User: I want to know which surface of a cupin type-2 domain-containing protein a 69-residue minibinder covers, and what makes that binder better or worse. These are the two chains.
Target: MTEEAKTSEPQPRPAVSVIGPGDGETIVLGPTRMRVLEDGSHTGHRLAIAESVLAPHTQGPPQHRHARHDEGFYVLSGTVRFTVGDENYDAVTGTLVMVPPGTPHTFANPTDQPAVMLSTFTPDLYVQYFRDLQEVLAGGRPMTPQANIDAMSRYATEPATDPA
Starting binder: MTEEELEEYLERLAEKQIRELREMFENGEDAQALRNFNSWKLWLVALYPDSGRYIRMVFEAYRELRRER

Predicted starting complex, target first:
């Protein structure tokens, strides 16, 4: 009676998710504090969204690339410098930088003012990588560079090497 | 990525960071250089936690640059 079981437990409609300015899970990765606005659970894992605050004169991660997702960056306040391979772009408030799969990139705030940017991930794979990394570090377990590269690979992420 | 390729990559990152810190000190940006180094260090720890030798290399260069001030 598979049809009766389906009808007796109707599929839930996706709920509207509302995250206020003081809400959302906080993830700390390196010097960056991220506020997770959508981890993908409300979008069928099609989209995740986070907000990041970049203090003045801070760097982002070493350049990296993602094999399976597009990553968007929308500058909400201040200026963010994006580096794509050998090219720099100073993105002022209101600028969108869309990074397709396979493209090496990073960001920084070299200015005297804080910057705020919104990040989008399609699909949502990358937010779970941050959680996994934070959990390992909180557990106090040693992590070798190879183990971190293996963890990055599980989420379609690798360092952007500059091979000769 | 081989272990050798990773070590070469991390070494290039460290060398680049030293050049950036040198430039900041030459421009009189001492407080900015400290914030820049600390952010770099935090990213390396988060992404490459067993690479302490490269963090030490850059920190030693930072101390030398600061002393020359």
């Amino acid at each position: 009676m598979t049809e009766e079981a389906k009808t007796s437990e109707p599929q839930p409609r996706p709920a509207v998710s509302v995250i206020g300015p003081g809400d959302g899970e906080t993830i700390v990765l390196g010097p960056t504090r991220m506020r997770v606005l959508e981890d993908g659970s409300h979008t069928g894992h099609r989209l995740a969204i986070a907000e990041s605050v970049l203090a003045p004169h801070t760097q982002g991660p070493p350049q990296h690339r993602h094999a399976r997702h597009d990553e968007g960056f929308y500058v909400l306040s201040g200026t963010v410098r994006f580096t794509v391979g050998d090219e720099n772009y100073d993105a002022v408030t209101g600028t969108l930088v869309m990074v397709p799969p396979g493209t090496p990139h990073t960001f920084a705030n070299p200015t005297d003012q804080p910057a705020v940017m919104l990040s989008t991930f399609t699909p949502d794979l990358y937010v779970q990588y941050f959680r996994d990394l934070q959990e390992v570090l909180a557990g106090g377990r040693p992590m070798t560079p190879q183990a971190n590269i293996d963890a990055m690979s599980r989420y379609a992420t690798e360092p952007a090497t500059d091979p000769a | 990525m081989t272990e050798e390729e990773l070590e070469e990559y991390l070494e290039r990152l460290a060398e680049k960071q030293i050049r950036e810190l040198r430039e900041m000190f030459e421009n009189g940006e001492d407080a900015q250089a400290l914030r820049n180094f600390n952010s770099w260090k935090l990213w390396l720890v988060a992404l490459y936690p067993d690479s302490g030798r490269y963090i030490r290399m850059v920190f030693e260069a930072y101390r030398e640059l600061r002393r020359e001030r």
Where does the binder sit?

Reply: It lies across neighbouring loops and a helical stretch of the target. One patch is Leu29 to Pro31, the next runs from His57 to Pro62, and a third spans Met143 to Ile149, with Pro159 close by. Much of this is proline and glycine, which offer flat, greasy contact, while Gln59 exposes backbone groups that can hydrogen-bond. The binder's second helix does most of the work: Ser39, Leu42 and Trp43 cover the first two patches. Its first helix adds Leu6, Tyr9, Leu13 and Gln17, and the loop after the second helix reaches Pro145.

User: How solid is this?

Reply: Structures and effects on binding alike are computed, plausible estimates from a structure prediction model; nothing here is measured.

User: Start with S39L and D50N, made together. Residue 39 is in the second helix and residue 50 in the following loop. In the model, do they tighten or loosen the complex?

Reply: They loosen it, by a large predicted margin, so the starting design remains the best design so far. Ser39 sits against the target's Pro31 and Thr58, and its side chain hydrogen-bonds to the backbone of Gln59. Asp50 rests on Pro145. The model doesn't place the altered residues reliably, so their new contacts are unknown. Leucine cannot make serine's hydrogen bond, which may contribute, but the two changes can't be separated.

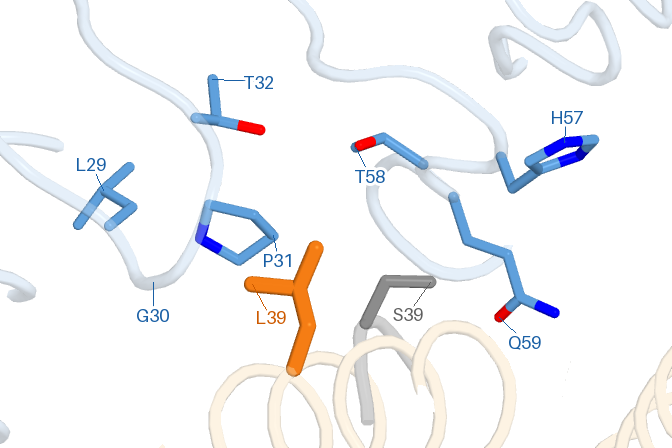
S39L beside the target's Pro31, Thr58 and Gln59, with the old side chain gray, the new one orange and the target's residues blue. The close-ups each come from a single predicted structure, whose polar contacts are dashed; the text follows the consensus of the predictions, so the two can differ.

User: Next, L6I in the first helix with L47Q near the end of the second. True or false: compared with the best design so far, they change binding very little?

Reply: False; predicted binding deteriorates badly, and both changes are dropped. Leu6 lies against the target's Pro145 and Ile149, while Leu47 hydrogen-bonds to Asn148 through its own backbone. The new side chains have no dependable placement. Isoleucine is still greasy, whereas glutamine is polar, so the second swap is the larger chemical shift. That alone doesn't prove it responsible.

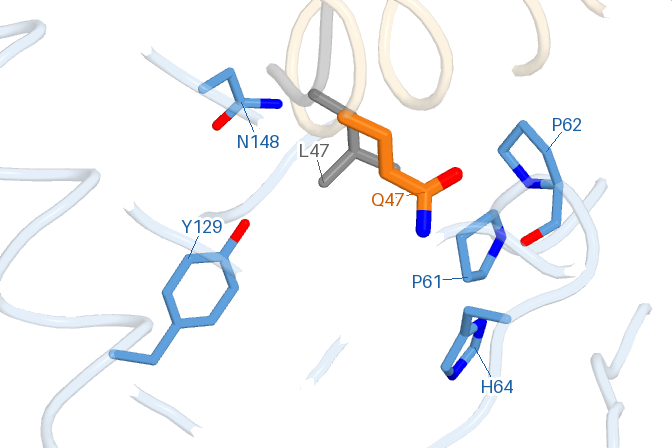
L47Q laid onto the earlier design's pose, near the target's Pro61, Pro62, Tyr129 and Asn148.

User: Do L13R, in the first helix, and Q32F, in the second, make this a better binder?

Reply: No, a worse one by prediction, so the starting design stays in place. Leu13 touches the target's Pro62, and Gln32 touches His57. The model gives no trustworthy position for either replacement. Arginine puts a charge where a greasy side chain met proline, a plausible cost, though the phenylalanine could equally be to blame.

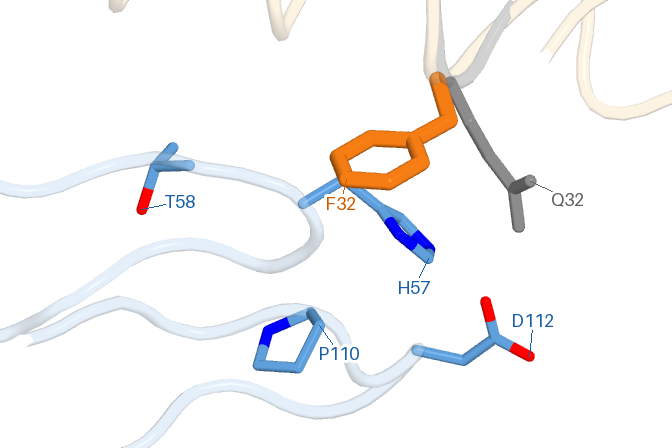
Q32F laid onto the earlier design's pose, near the target's His57, Thr58, Pro110 and Asp112.

User: How would S39A with D50Q change the binder's engagement with the target?

Reply: It weakens predicted engagement greatly, and the best design so far is unchanged. The starting contacts are those already described: Ser39 with Pro31, Thr58 and the backbone of Gln59, and Asp50 with Pro145. The new contacts can't be read with confidence. Alanine is small but, like leucine, lacks the hydroxyl needed for serine's hydrogen bond, which may matter. Residue 50 has changed both times as well, so the doubt remains.

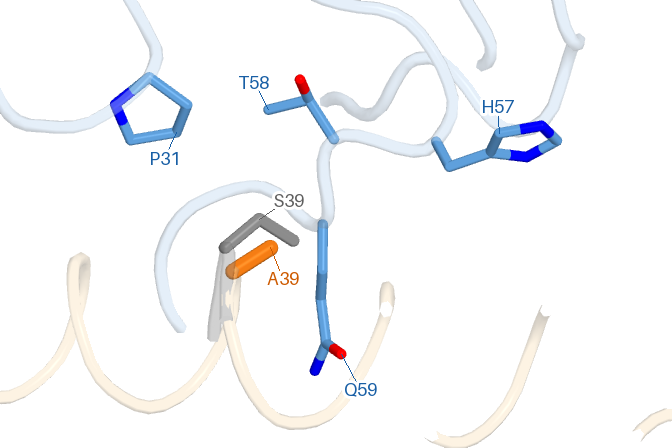
S39A beside the target's Pro31, His57, Thr58 and Gln59.

User: Now two tyrosines in the second helix, W43Y and L47Y. Do they tighten or loosen the modelled complex?

Reply: They loosen it, plainly though not drastically, and neither is kept. Trp43 spreads over the target's Leu29, Gly30, Pro31, Gly60 and Pro61, and its side chain hydrogen-bonds to the backbone of Gln59 and Gly60. Leu47 contributes its backbone bond to Asn148. How the tyrosines sit is uncertain. Tyrosine is smaller than tryptophan, so it may cover less of that patch, but residue 47 changes too.

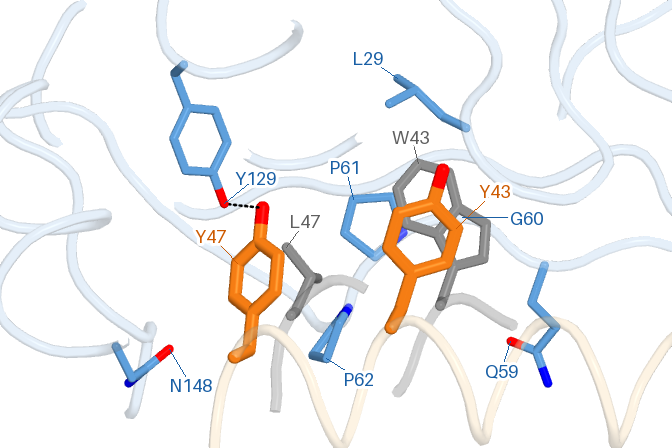
W43Y and L47Y beside the target's Leu29, Gln59, Gly60, Pro61 and Asn148.

User: Try M1I, at the start of the chain, with L47H. True or false: predicted binding changes very little?

Reply: False; it deteriorates sharply in the prediction, so the starting design is still the one to build on. Met1 only grazes the target's Gln146, and Leu47 has its backbone bond to Asn148. No reliable new contacts emerge. Histidine is more polar than leucine, which may suit this spot less well, but the result belongs to the pair.

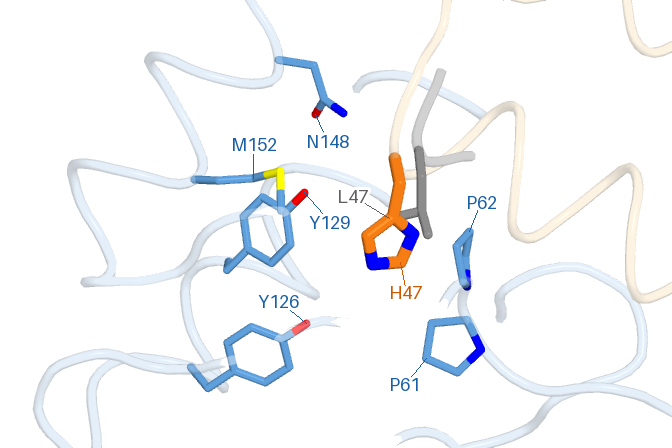
L47H beside the target's Pro62, Tyr129, Asn148 and Met152.

User: A single change, then: Q17T in the first helix. Does it make this a better binder?

Reply: No, a much worse one, as modelled, and Gln17 is restored. In the starting design Gln17 hydrogen-bonds to the target's Gln59. Threonine's placement isn't settled, but its side chain is shorter and may not reach the same partner. Here the loss does belong to one substitution.

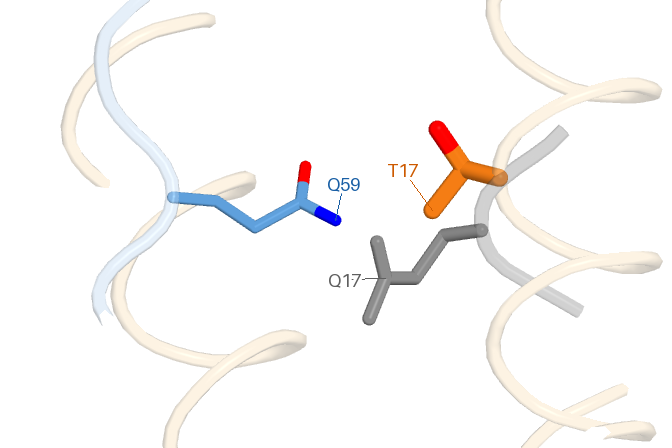
Q17T beside the target's Gln59.

User: How would Y9F in the first helix and W43F in the second change engagement?

Reply: They weaken it strongly in the prediction, and both are discarded. Tyr9 lies against the target's Pro159, and Trp43 covers the Leu29 to Pro31 patch and the Gly60 and Pro61 region, with its bonds to the backbone. The model is unsure where the phenylalanines go. Phenylalanine is smaller than tryptophan and can't make its side-chain hydrogen bonds, a likely handicap, though Y9F may share the blame.

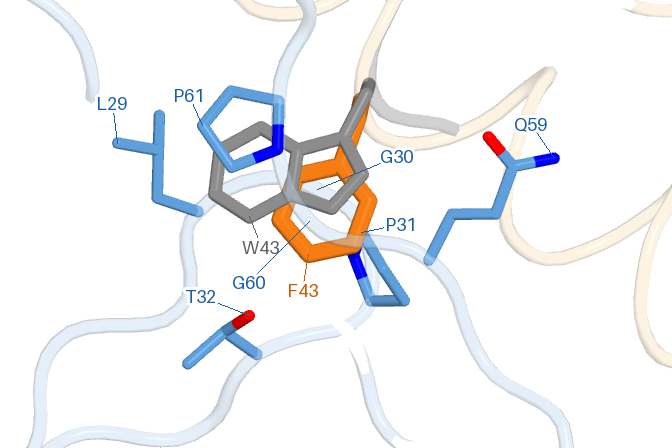
W43F laid onto the earlier design's pose, near the target's Leu29, Pro31, Gln59, Gly60 and Pro61.

User: What about two arginines, M1R and Y9R? Is the complex tighter or looser?

Reply: Much looser, by prediction, so the starting design holds its place. Met1 has only its glancing contact with the target's Gln146, while Tyr9 rests on Pro159. The arginines' own contacts are unclear. Replacing an aromatic ring with a charged chain beside proline is a plausible cause, but the model tests both arginines at once.

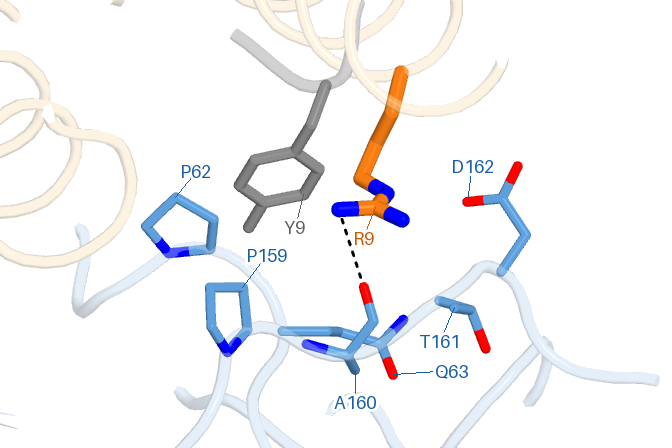
Y9R beside the target's Pro62, Gln63, Pro159, Ala160 and Thr161.

User: Move to the start of the second helix, with Q32Y and R35V. True or false: they change predicted binding very little?

Reply: False; it improves, and the design carrying Tyr32 and Val35 becomes the best design so far. Gln32 and Arg35 both touch the target's His57. Tyr32 and Val35 still do, and Tyr32 adds a hydrogen bond to Asp112. Asn36 loses its backbone-to-backbone bond with His57. Two less polar side chains may suit the histidine's ring better, but how much each contributes is unknown.

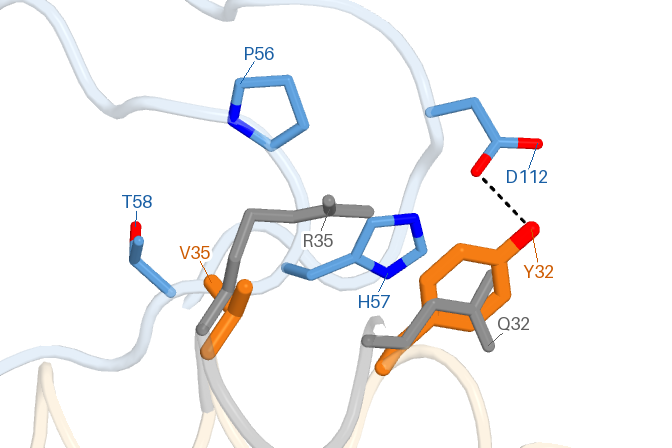
Q32Y and R35V beside the target's Pro56, His57, Thr58 and Asp112.

User: On that design, does L47Q alone make a better binder?

Reply: No, a far worse one in the prediction, so Leu47 stays. Its listed contact is the backbone bond to the target's Asn148, which doesn't depend directly on the side chain. The contacts therefore don't explain the loss, and glutamine's position is unreliable. A preference for a greasy side chain here is a reasonable inference. On this background, glutamine at 47 is enough to do the damage.

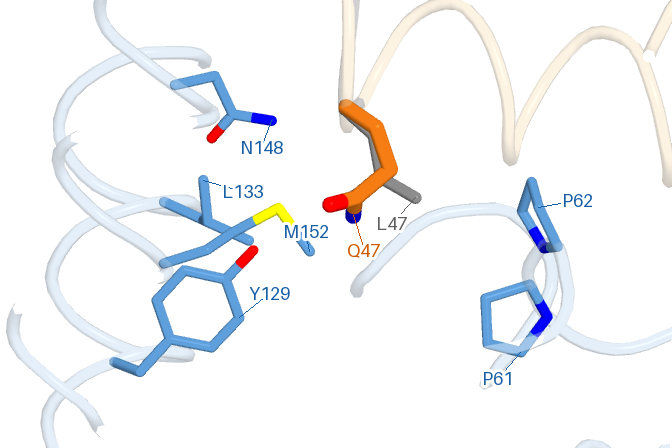
L47Q laid onto the earlier design's pose, near the target's Pro62, Tyr129, Leu133, Asn148 and Met152.

User: Now Y32A with L42F, both in the second helix. How would they change engagement?

Reply: They strengthen it, according to the model, and the design with Ala32 and Phe42 takes over as the best design so far. Ala32 keeps contact with the target's His57 but gives up tyrosine's bond to Asp112. Leu42 touches Gly30 and Pro31; Phe42 also reaches Leu29 and Leu137. Elsewhere, Asn36 regains its backbone bond with His57, Arg12 bonds to the backbone of Thr161, and Pro49 meets Thr144, while Trp43 leaves Pro31. The larger aromatic ring probably helps, but the pair shares the credit.

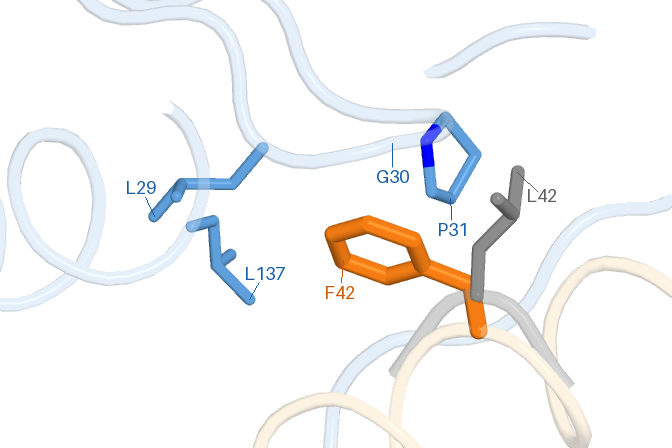
L42F beside the target's Leu29, Gly30, Pro31 and Leu137.

User: Take W40E and L47Y, again in the second helix. Tighter or looser?

Reply: Looser, by a wide predicted margin, and both are rejected. Trp40 lies against the target's Gln59, and Leu47 makes its backbone bond to Asn148. Neither new side chain is placed dependably. Glutamate swaps a broad ring for a smaller, charged group, which may cost contact, but the tyrosine at 47 could be as harmful.

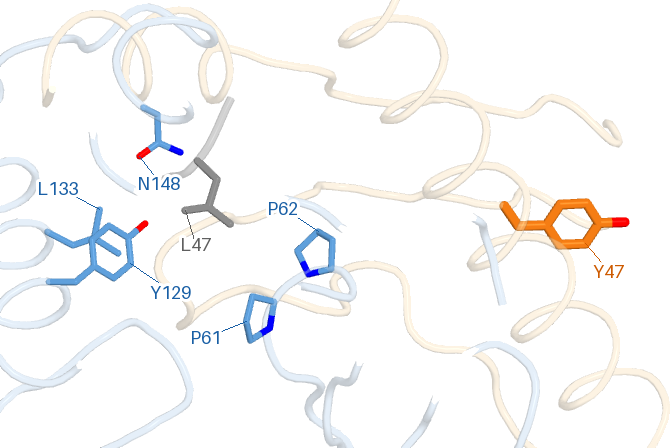
L47Y laid onto the earlier design's pose, near the target's Pro61, Pro62, Tyr129, Leu133 and Asn148.

User: Then W43F by itself. True or false: predicted binding barely changes?

Reply: False; it deteriorates, plainly, and Trp43 is kept. In this design Trp43 touches the target's Leu29, Gly60 and Pro61, and its side chain hydrogen-bonds to the backbone of Gln59. Phe43 meets Pro31, Gly60 and Pro61, but loses Leu29 and the hydrogen bond. A smaller ring with no group to make that bond is a likely reason.

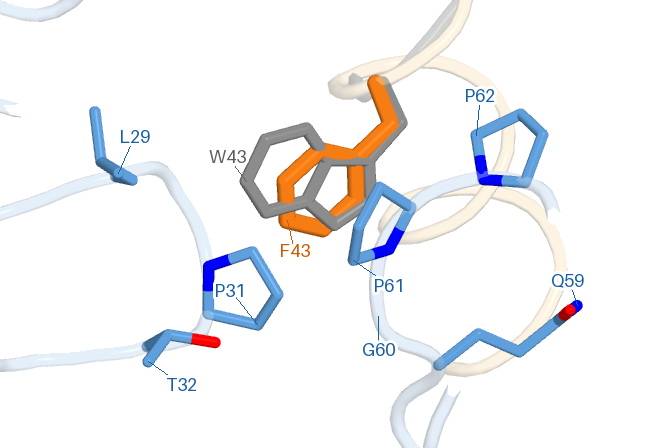
W43F beside the target's Leu29, Pro31, Gln59, Gly60 and Pro61.

User: Does L6R, in the first helix, make this a better binder?

Reply: No, it's about the same in the prediction, so there is no reason to adopt it. Leu6 rests on the target's Pro145, and Arg6 only brushes it. Arg12 also loses its bond to the backbone of Thr161. That so little changes suggests these contacts add little to predicted binding.

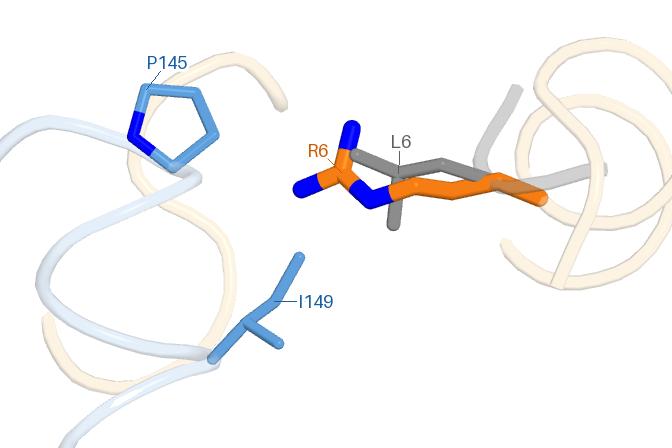
L6R beside the target's Pro145 and Ile149.

User: How would N36S, in the middle of the second helix, change engagement?

Reply: It weakens it in the model, and Asn36 is retained. Asn36 shares a backbone bond with the target's His57 and hydrogen-bonds to Gln59. Ser36 keeps both and even adds a backbone bond to Gln59, so its own contacts don't explain the loss. The one visible loss is next door, where Trp40 no longer touches Gln59.

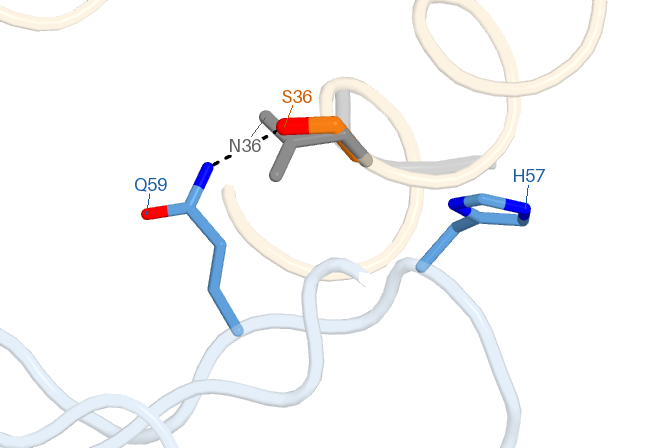
N36S beside the target's His57 and Gln59.

User: And K16F, in the first helix? Does it tighten or loosen the complex?

Reply: It tightens it, with a large predicted gain, and Phe16 joins the best design so far. Lys16 merely skims the target's Ala164, whereas Phe16 lies against Thr83 and Asp86. Arg19 now forms a salt bridge with Asp86, Met1 reaches Ile149, and Arg12 bonds to the side chain of Thr161 rather than its backbone. In exchange, Leu13 leaves Pro62 and Gln17 loses its bond to Gln59. The new ring contact and the paired charges plausibly outweigh those losses.

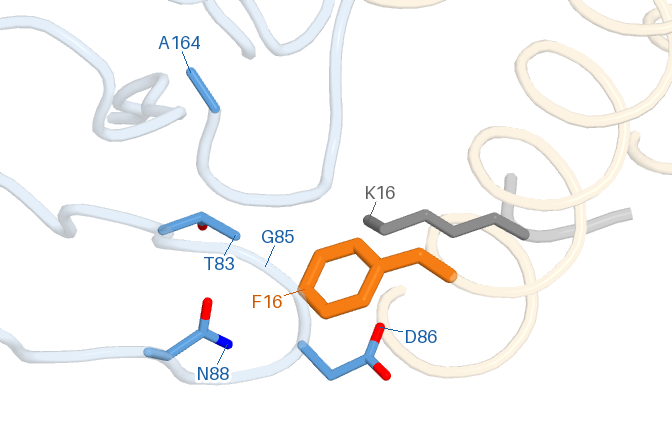
K16F beside the target's Thr83, Gly85, Asp86, Asn88 and Ala164.

User: Which design comes out on top?

Reply: The last one, carrying K16F, Q32A, R35V and L42F relative to the start, with a much stronger predicted complex.
Final binder: MTEEELEEYLERLAEFQIRELREMFENGEDAAALVNFNSWKFWLVALYPDSGRYIRMVFEAYRELRRER

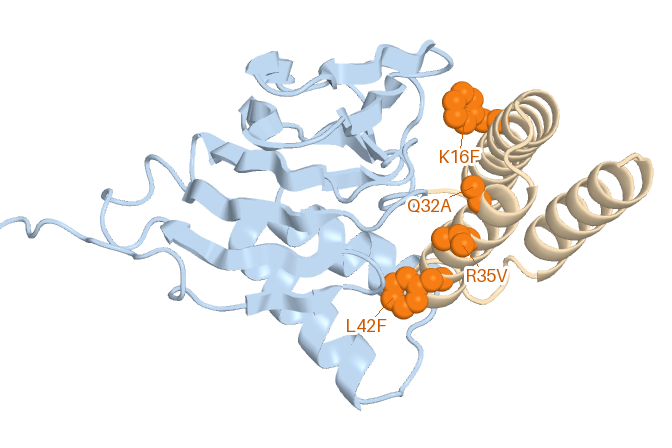
The whole final complex, target pale blue and binder pale orange, with the side chains that differ from the start as orange spheres.

User: So what does this target want from a binder?

Reply: The predictions favor a second helix that lays greasy and aromatic side chains over the proline and glycine loops. Position 43 wants tryptophan: phenylalanine alone is worse, and tyrosine fares no better in a pair. Phenylalanine at 42 looks good against Leu29 to Pro31 and Leu137, though it arrives together with alanine at 32. Position 47 wants leucine. Glutamine alone is very costly there, and histidine and tyrosine appear only in losing pairs.

User: And the polar positions?

Reply: Keep asparagine at 36, since even serine weakens the prediction. Serine at 39 is worth keeping for its bond to the backbone of Gln59, but both replacements are tested alongside changes at 50. Near His57, small or less polar side chains at 32 and 35 seem to suit, with their separate effects unresolved.

User: What about the first helix?

Reply: Position 16 favors an aromatic ring against Thr83 and Asp86, the clearest single gain. Nearby, Arg19 pairs with Asp86 and Glu20 with Arg81, so opposite charges are worth preserving at that edge. Tyrosine at 9 is the safer choice beside Pro159, though its replacements are never tested alone. Position 6 tolerates arginine. Position 17 is less settled: threonine hurts the starting design badly, yet the final design does without glutamine's bond to Gln59.

User: What should I avoid?

Reply: Avoid shrinking Trp43 or putting a polar side chain at 47. Be wary too of charge at 9, 13 or 40, where each attempt loses as part of a pair. A hydrogen bond kept on paper is no guarantee either, as serine at 36 shows.